Q: How does a nanobody grip a site where polar side chains and strand backbone lie beside the oily side chains of a helix? The target is holo-[acyl-carrier-protein] synthase from Nitrosomonas eutropha.

Target sequence: MIYGIGTDLVDPARIAGSLERYGERFARRVLADSEWSEYVRQTRPEVFLAKRFAAKEAFSKAVGTGLRTPVMFGNIAVQHDTQGKPYFEFHQELIDWIGQRGIVSHHLSISDELTLASAFVVLEK

Starting nanobody: QLQLVESGGGLVQAGGSMRLSCAASRNIGNDLVGWHRQAPGKQRELVAKILGDATDYADSVKGRFTISRDNTKNTVYLQMNSLKVEDTAVYYCAARLPNQIGAYWGQGTQVTVSS

Structure prediction before any mutation:
Amino acid sequence: MIYGIGTDLVDPARIAGSLERYGERFARRVLADSEWSEYVRQTRPEVFLAKRFAAKEAFSKAVGTGLRTPVMFGNIAVQHDTQGKPYFEFHQELIDWIGQRGIVSHHLSISDELTLASAFVVLEK
Amino acid sequence: QLQLVESGGGLVQAGGSMRLSCAASRNIGNDLVGWHRQAPGKQRELVAKILGDATDYADSVKGRFTISRDNTKNTVYLQMNSLKVEDTAVYYCAARLPNQIGAYWGQGTQVTVSS
Repeated sequence: MIYGIGTDLVDPARIAGSLERYGERFARRVLADSEWSEYVRQTRPEVFLAKRFAAKEAFSKAVGTGLRTPVMFGNIAVQHDTQGKPYFEFHQELIDWIGQRGIVSHHLSISDELTLASAFVVLEK
Repeated sequence: QLQLVESGGGLVQAGGSMRLSCAASRNIGNDLVGWHRQAPGKQRELVAKILGDATDYADSVKGRFTISRDNTKNTVYLQMNSLKVEDTAVYYCAARLPNQIGAYWGQGTQVTVSS
């Protein structure tokens, strides 16, 4: 059964503007610690962050709360399997919180173009 | 419920080889299985992962480490060759179905590489 769905669209140019204005502090706010080493190797950091921002916003919409503790950017990581398919890793606090709502699985899709990153999340109960 | 037990760790001299095993309480052929490691004072990092026949490796271990599995034994292996002192860590096995919310973790096995 579907618990919820969420989608988000992010313009990488707006992310680039935030990086110019706030520097590394902005990236630290968007990323979980486990995502940092991949981030620093990126040649297009604004595209990388736009995709991660969109994915995590889409998750927050799918759970129905938006970004509020424990549903925070730092508690959510986007990782990829051996075939390049994205999936979420959650901090333990968030795993417990998700389980209390009867959510048992998730689906994540991320796409991007020159001017747009999009993400789509489905949560199942 | 999934239980994972790592084995095969210990002390090895630099340049040596070691093979870790992760034994599962059920078939994990459809799981995304990863080897992670945590050195003292460092964050846990992914070392290698396997899903089906597809594998991927951290840059720091490419060409030296090989992940493989034997589904008849519900076991995933990490063959570690050309070991360096920097490879010293507790090694953990983790398994999850790809769409699962969390992962199951083993208790870890210590690998110590002496110079």

A: It has to cover nonpolar surface while giving buried polar groups hydrogen-bond partners. All structures and binding outcomes here are computed predictions, not laboratory measurements. Numbering is sequential along each chain, with no antibody scheme, and residues are the nanobody's unless marked as the target's. Each candidate is compared with the parent sequence, meaning the best design so far.

Q: In CDR3, Asn99 hydrogen-bonds through its backbone to target His106, and both bonds to and rests against target His107. What does Asn99 to Asp do?

A: The prediction is about level, so Asn stays. Asp keeps the target His106 bonds but loses target His107. Elsewhere, some packing disappears while Lys49 gains a salt bridge and Ile101 a backbone hydrogen bond, so the effects may cancel.

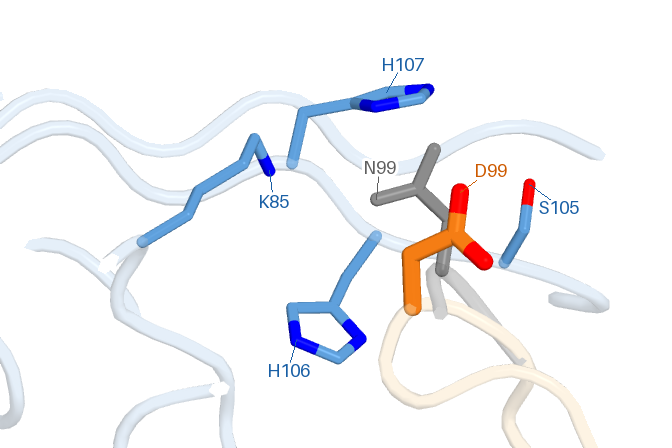
Asn99 to Asp, with the old side chain gray, the new one orange, and target residues including His106 and His107 blue. Throughout, dashed lines are the polar contacts of just the one model drawn; the text follows the consensus of the predictions, so the two can differ.

Q: Leu51 in CDR2 lies against target Asp81. How does Leu51 to His fare?

A: It comes out far behind in the prediction, and Leu stays. No reliable binding arrangement emerges, though a rigid, polar ring may fit poorly where leucine sits.

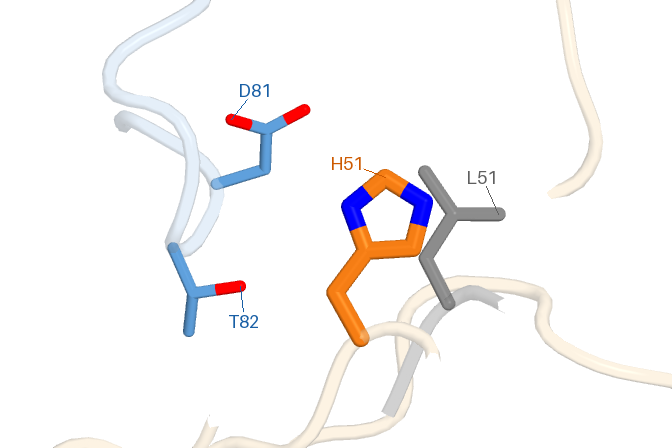
Leu51 to His beside target Asp81 and Thr82.

Q: Ala54, also in CDR2, only grazes target Thr82. What about Ala54 to Ile?

A: That is a predicted gain, and Ile54 enters the parent sequence. It packs against target Thr82 and hydrogen-bonds to it through the backbone. The larger side chain probably fills space that alanine leaves open.

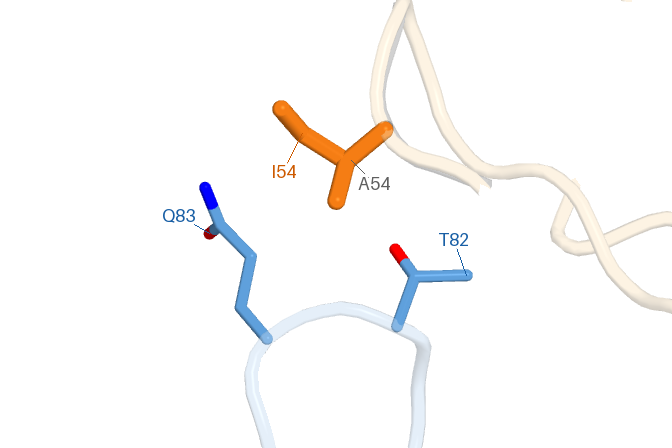
Ala54 to Ile beside target Thr82 and Gln83.

Q: Consider Arg96 to Trp, Asn99 to Ser and Ile101 to Val, all in CDR3. Arg96 contacts target Tyr87 and the Phe88 backbone, and Asn99 the two target histidines. Ile101 sits among target Phe90, Ile95, Ile98, Val104 and Ser105.

A: The modelled interaction gets much weaker, and none is kept. The complex is too uncertain to read. Replacing arginine with a bulky ring could matter, but no single change can be blamed.

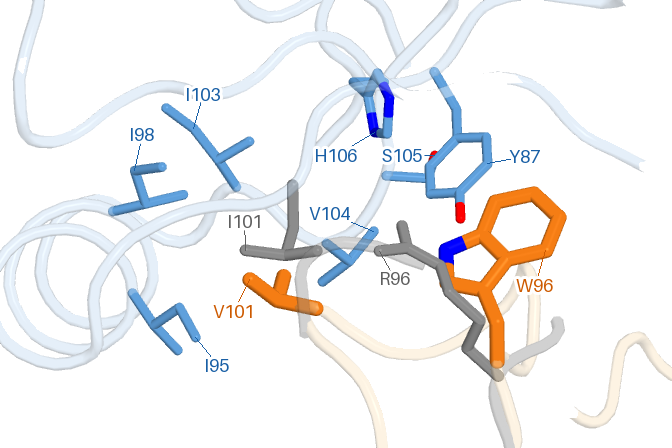
Ile101 to Val and Arg96 to Trp, laid onto the parent's pose, near target Tyr87, Ile95, Ile98 and Val104.

Q: What of Asp56 to Gln, Pro98 to Leu and Ile101 to Lys? Asp56 in CDR2 skims target Thr82, Pro98 in CDR3 skims target Tyr87 and His106, and Ile101 occupies that hydrophobic patch.

A: This candidate is far inferior by the score and is set aside, with no dependable placement on the target. Burying lysine's charge among oily groups is a plausible cost, though the other changes may contribute.

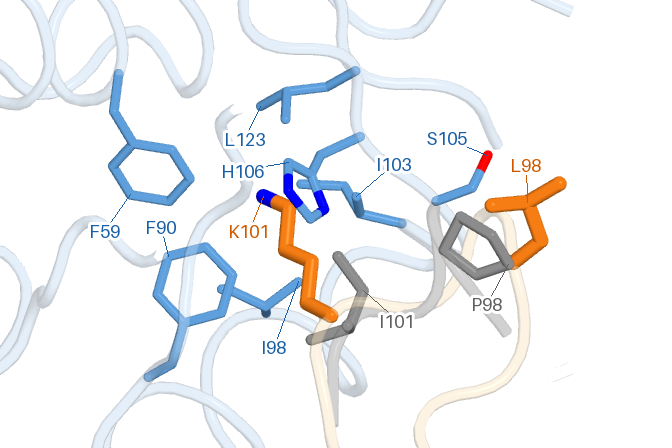
Ile101 to Lys and Pro98 to Leu, laid onto the parent's pose, near target Phe90, Ile98, Ile103 and His106.

Q: And Pro98 to Val alone, given how lightly proline meets target Tyr87 and His106?

A: A large predicted loss follows, so Pro stays. There are no trustworthy new contacts to inspect. Proline restricts the backbone, and may hold CDR3 in a shape that suits the site.

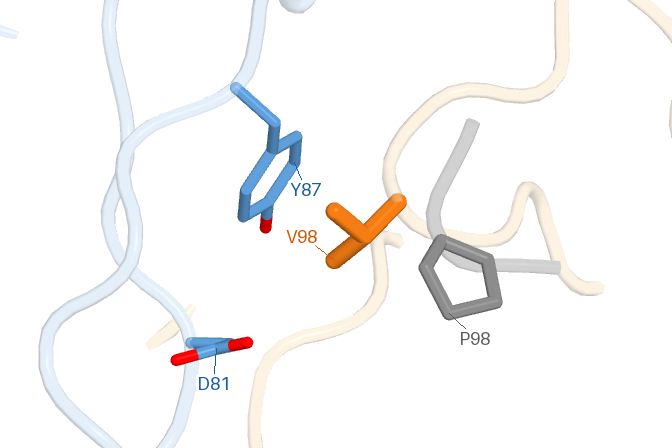
Pro98 to Val near target Asp81 and Tyr87.

Q: Its CDR3 neighbour Gln100 just brushes target His106. What happens with Gln100 to Leu?

A: The candidate falls far behind in the prediction and is dropped. Its position on the target is uncertain, and glutamine's slight contact does not explain the result.

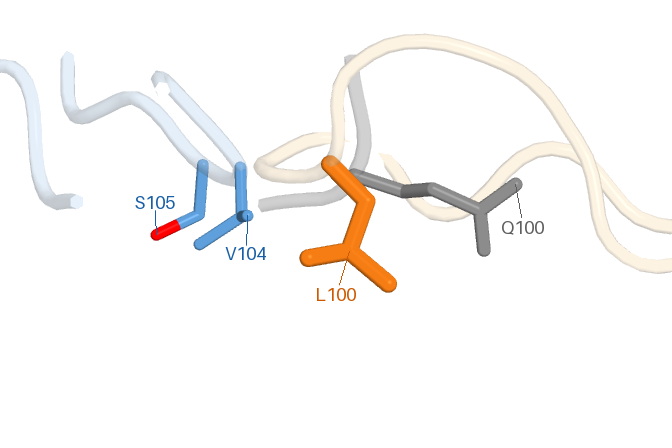
Gln100 to Leu beside target Val104 and Ser105.

Q: Suppose Ile54 to Thr, Arg96 to Pro and Pro98 to Ile come together. Ile54 holds target Thr82, Arg96 meets target Tyr87 and Phe88, and Pro98 lightly touches target Tyr87 and His106.

A: The predicted loss is large, and the parent sequence stands. No convincing complex forms. Removing one proline and adding another could reshape CDR3, but that cannot be separated from the change at 54.

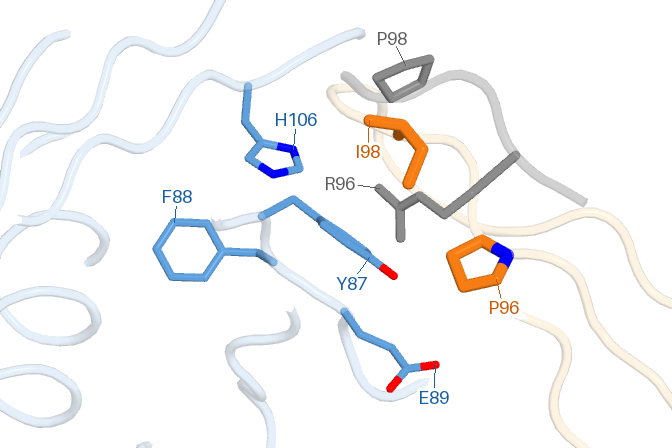
Arg96 to Pro and Pro98 to Ile near target Tyr87, Phe88, Glu89 and His106.

Q: In CDR2, Leu51 now rests on target Asp81 and Thr82, while Thr55 and Asp56 scarcely reach that threonine. How about Leu51 to Gln, Thr55 to Val and Asp56 to Ser?

A: By the score this is much inferior, so all three are dropped. The binding geometry is unresolved. As with histidine, a polar residue at 51 may be unwelcome, although here it is not isolated.

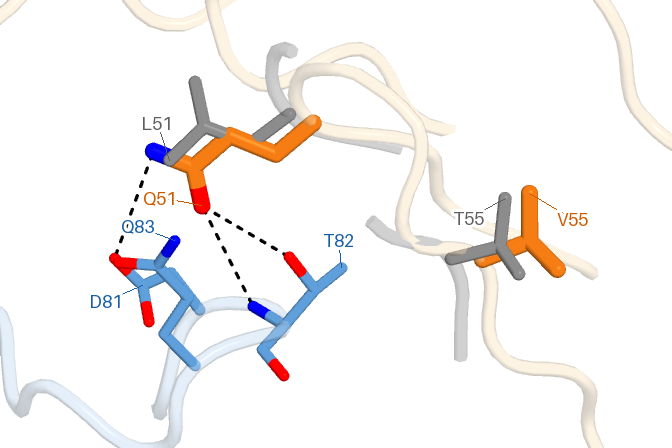
Leu51 to Gln and Thr55 to Val near target Asp81, Thr82 and Gln83.

Q: Leu32 in CDR1 lies against target Asp81 and Tyr87. What does Leu32 to Tyr give?

A: It gives a much weaker modelled interaction, and Leu stays. The nanobody cannot be placed with confidence. Perhaps the longer, rigid ring needs more room than is available.

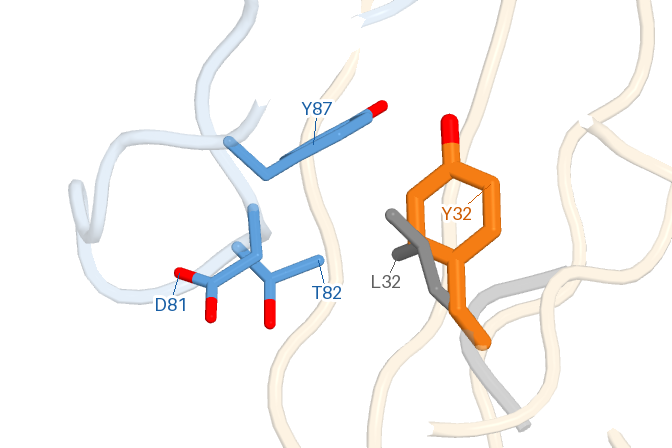
Leu32 to Tyr, laid onto the parent's pose, near target Asp81, Thr82 and Tyr87.

Q: Gly102 in CDR3 hardly reaches Ile95 on the target's helix. What about Gly102 to Tyr?

A: It comes out ahead in the prediction and becomes the parent sequence. The ring covers target Ile95 and Gly99, and the nanobody shifts. Lys49 trades target His80 and Thr82 for a salt bridge with target Glu89, Leu51 and Pro98 settle against target Tyr87, and Leu32 leaves target Asp81. Either the helix contact or the repositioning could supply the gain.

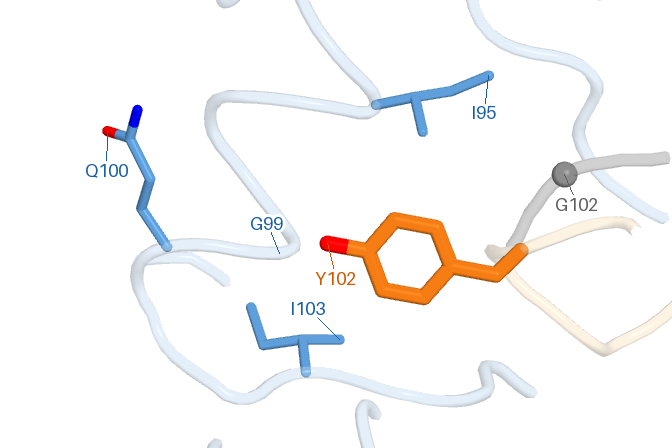
Gly102 to Tyr beside target Ile95, Gly99 and Ile103.

Q: Take Leu32 to Ile, Asn99 to Asp and Ile101 to Phe. Leu32 touches target Tyr87 and Asn99 bonds to target His106. Ile101 meets target Phe90, Ile98, Ile103 and Val104, pairing backbones with that valine.

A: Together they bring a predicted loss and are not kept. Those contacts all persist, and Phe101 also reaches target Ser105, His106 and Leu123. The contacts do not explain the loss, but touching more residues evidently need not help.

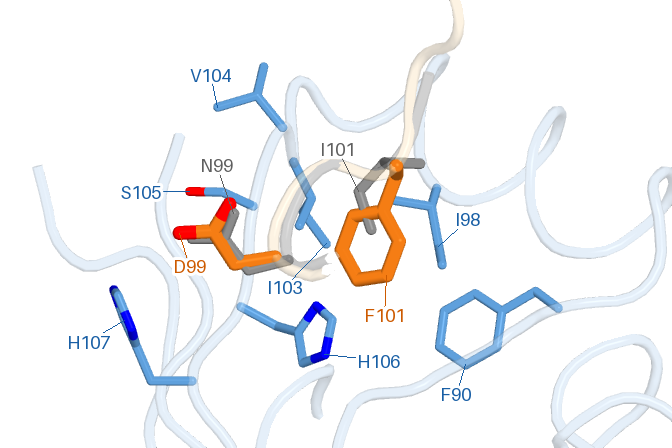
Ile101 to Phe and Asn99 to Asp near target Phe90, Ile98, Val104 and His106.

Q: Gly52 in CDR2 makes glancing contact with target Thr82. How does Gly52 to Asp do?

A: The modelled interaction weakens greatly, so Gly stays. Asp does lie against target Thr82 and hydrogen-bond to it, but that may not repay the cost of fitting a side chain here.

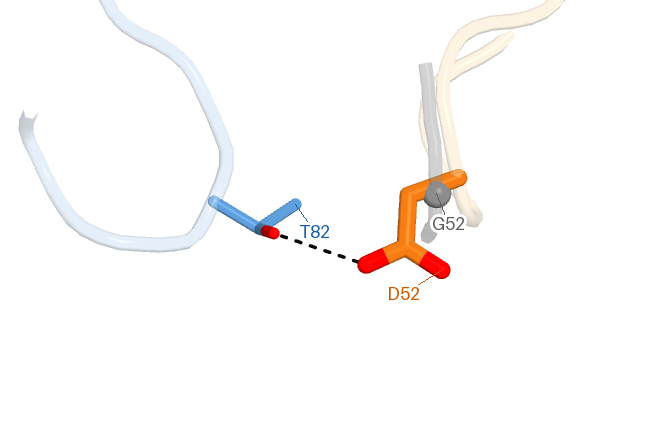
Gly52 to Asp beside target Thr82.

Q: And Gly52 to Tyr, at the same spot by target Thr82?

A: This also lands far behind in the prediction and is dropped, despite packing against target Asp81 and Thr82. Since charged and aromatic replacements both lose, the loop probably depends on glycine's small size or backbone freedom.

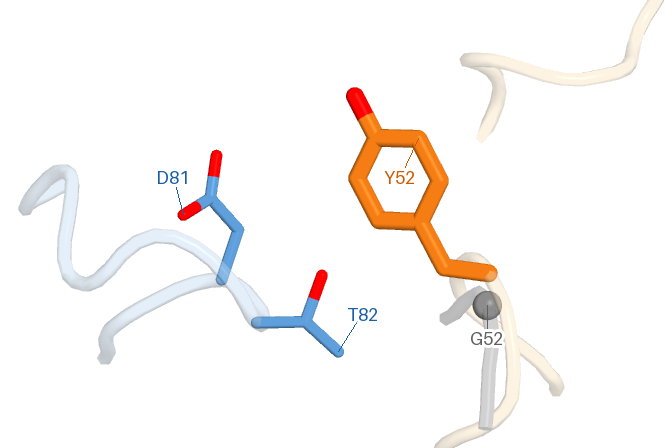
Gly52 to Tyr beside target Asp81 and Thr82.

Q: What about Gln100 to Met, Ile101 to Val and Tyr102 to Gln? Gln100 now skims target Val104 and Ser105, Ile101 fills the hydrophobic patch, and Tyr102 covers target Ile95 and Gly99.

A: The candidate is superior by the score, and all three enter the parent sequence. Met100 remains peripheral, and Gln102 only brushes the helix. Val101 keeps target Ile98 and Val104, including the backbone bond, and exchanges target Phe90 and Ile103 for Ile95. These contacts offer no clear explanation, and no one change earns the credit.

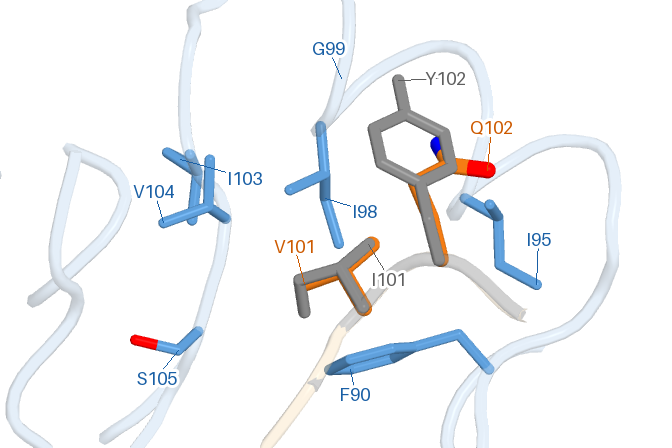
Ile101 to Val and Tyr102 to Gln near target Ile95, Ile98, Gly99 and Val104.

Q: Arg96 now only grazes target Tyr87, Phe88 and Glu89, and Met100 and Gln102 have those light contacts. What follows from Arg96 to Trp, Met100 to Glu and Gln102 to Lys?

A: A large predicted loss leaves the parent sequence unchanged. No reliable complex emerges. Both candidates containing Trp96 fare badly, which casts suspicion on it, but the new charges could also matter.

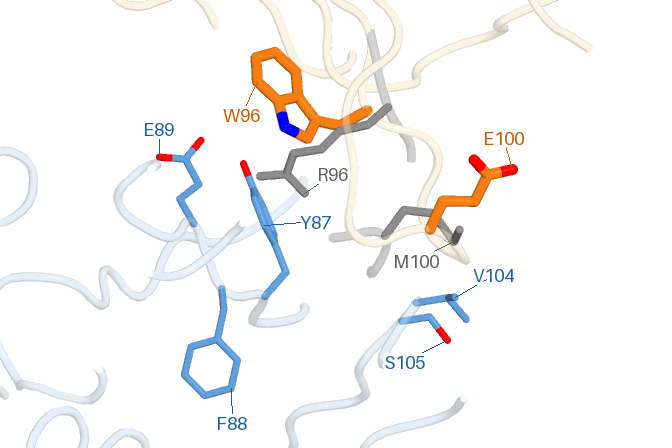
Arg96 to Trp and Met100 to Glu, laid onto the parent's pose, near target Tyr87, Glu89, Val104 and Ser105.

Q: And Met100 to Asp alone, where methionine skims target Val104 and Ser105?

A: The modelled interaction gets weaker, so Met stays. Asp touches the same residues just as lightly. Asn99 and Val101 add contacts, while Ile54 loses one with target Asp81. The cause is unclear, though an effect on loop shape is possible.

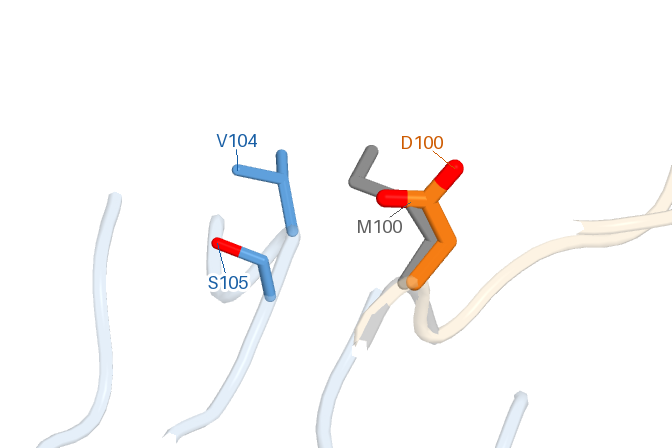
Met100 to Asp beside target Val104 and Ser105.

Q: Which design ranks highest overall?

A: It carries Ala54 to Ile, Gln100 to Met, Ile101 to Val and Gly102 to Gln. It comes out far ahead of the start in the prediction, with a confidently modelled interface.

Its sequence: QLQLVESGGGLVQAGGSMRLSCAASRNIGNDLVGWHRQAPGKQRELVAKILGDITDYADSVKGRFTISRDNTKNTVYLQMNSLKVEDTAVYYCAARLPNMVQAYWGQGTQVTVSS

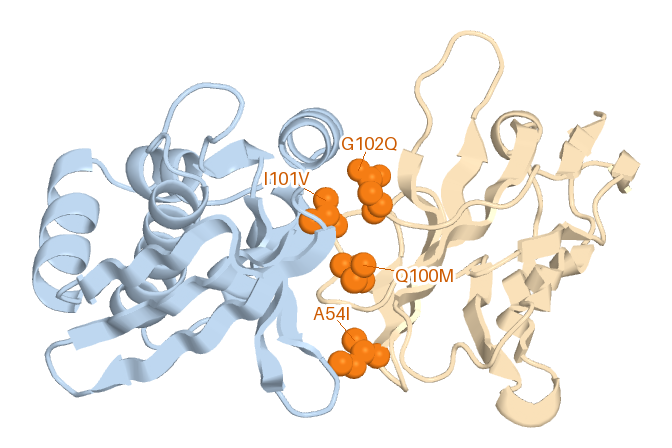
The whole final complex, with the target pale blue, the nanobody pale orange, and side chains that differ from the start as orange spheres.

Q: What does this target want from a binder?

A: The predictions favor a CDR3 that pairs its backbone with the target's strand, through Asn99 to target His106 and Val101 to target Val104. At 101 they favor a branched hydrophobic side chain, Val or Ile, against the target's helix. In CDR2, aliphatic Leu51 and Ile54 together cover target Asp81, Thr82 and Tyr87, while Lys49 supplies a positive charge for target Glu89. Pro98 rests on target Tyr87 and, like Gly52, may preserve loop shape.

Single changes argue against Tyr at 32, His at 51, Asp or Tyr at 52, Val at 98, and Leu or Asp at 100. Trp or Pro at 96 and Lys or Phe at 101 are suspect only from combined changes. Even lightly touching positions deserve care, since several are very sensitive in these predictions.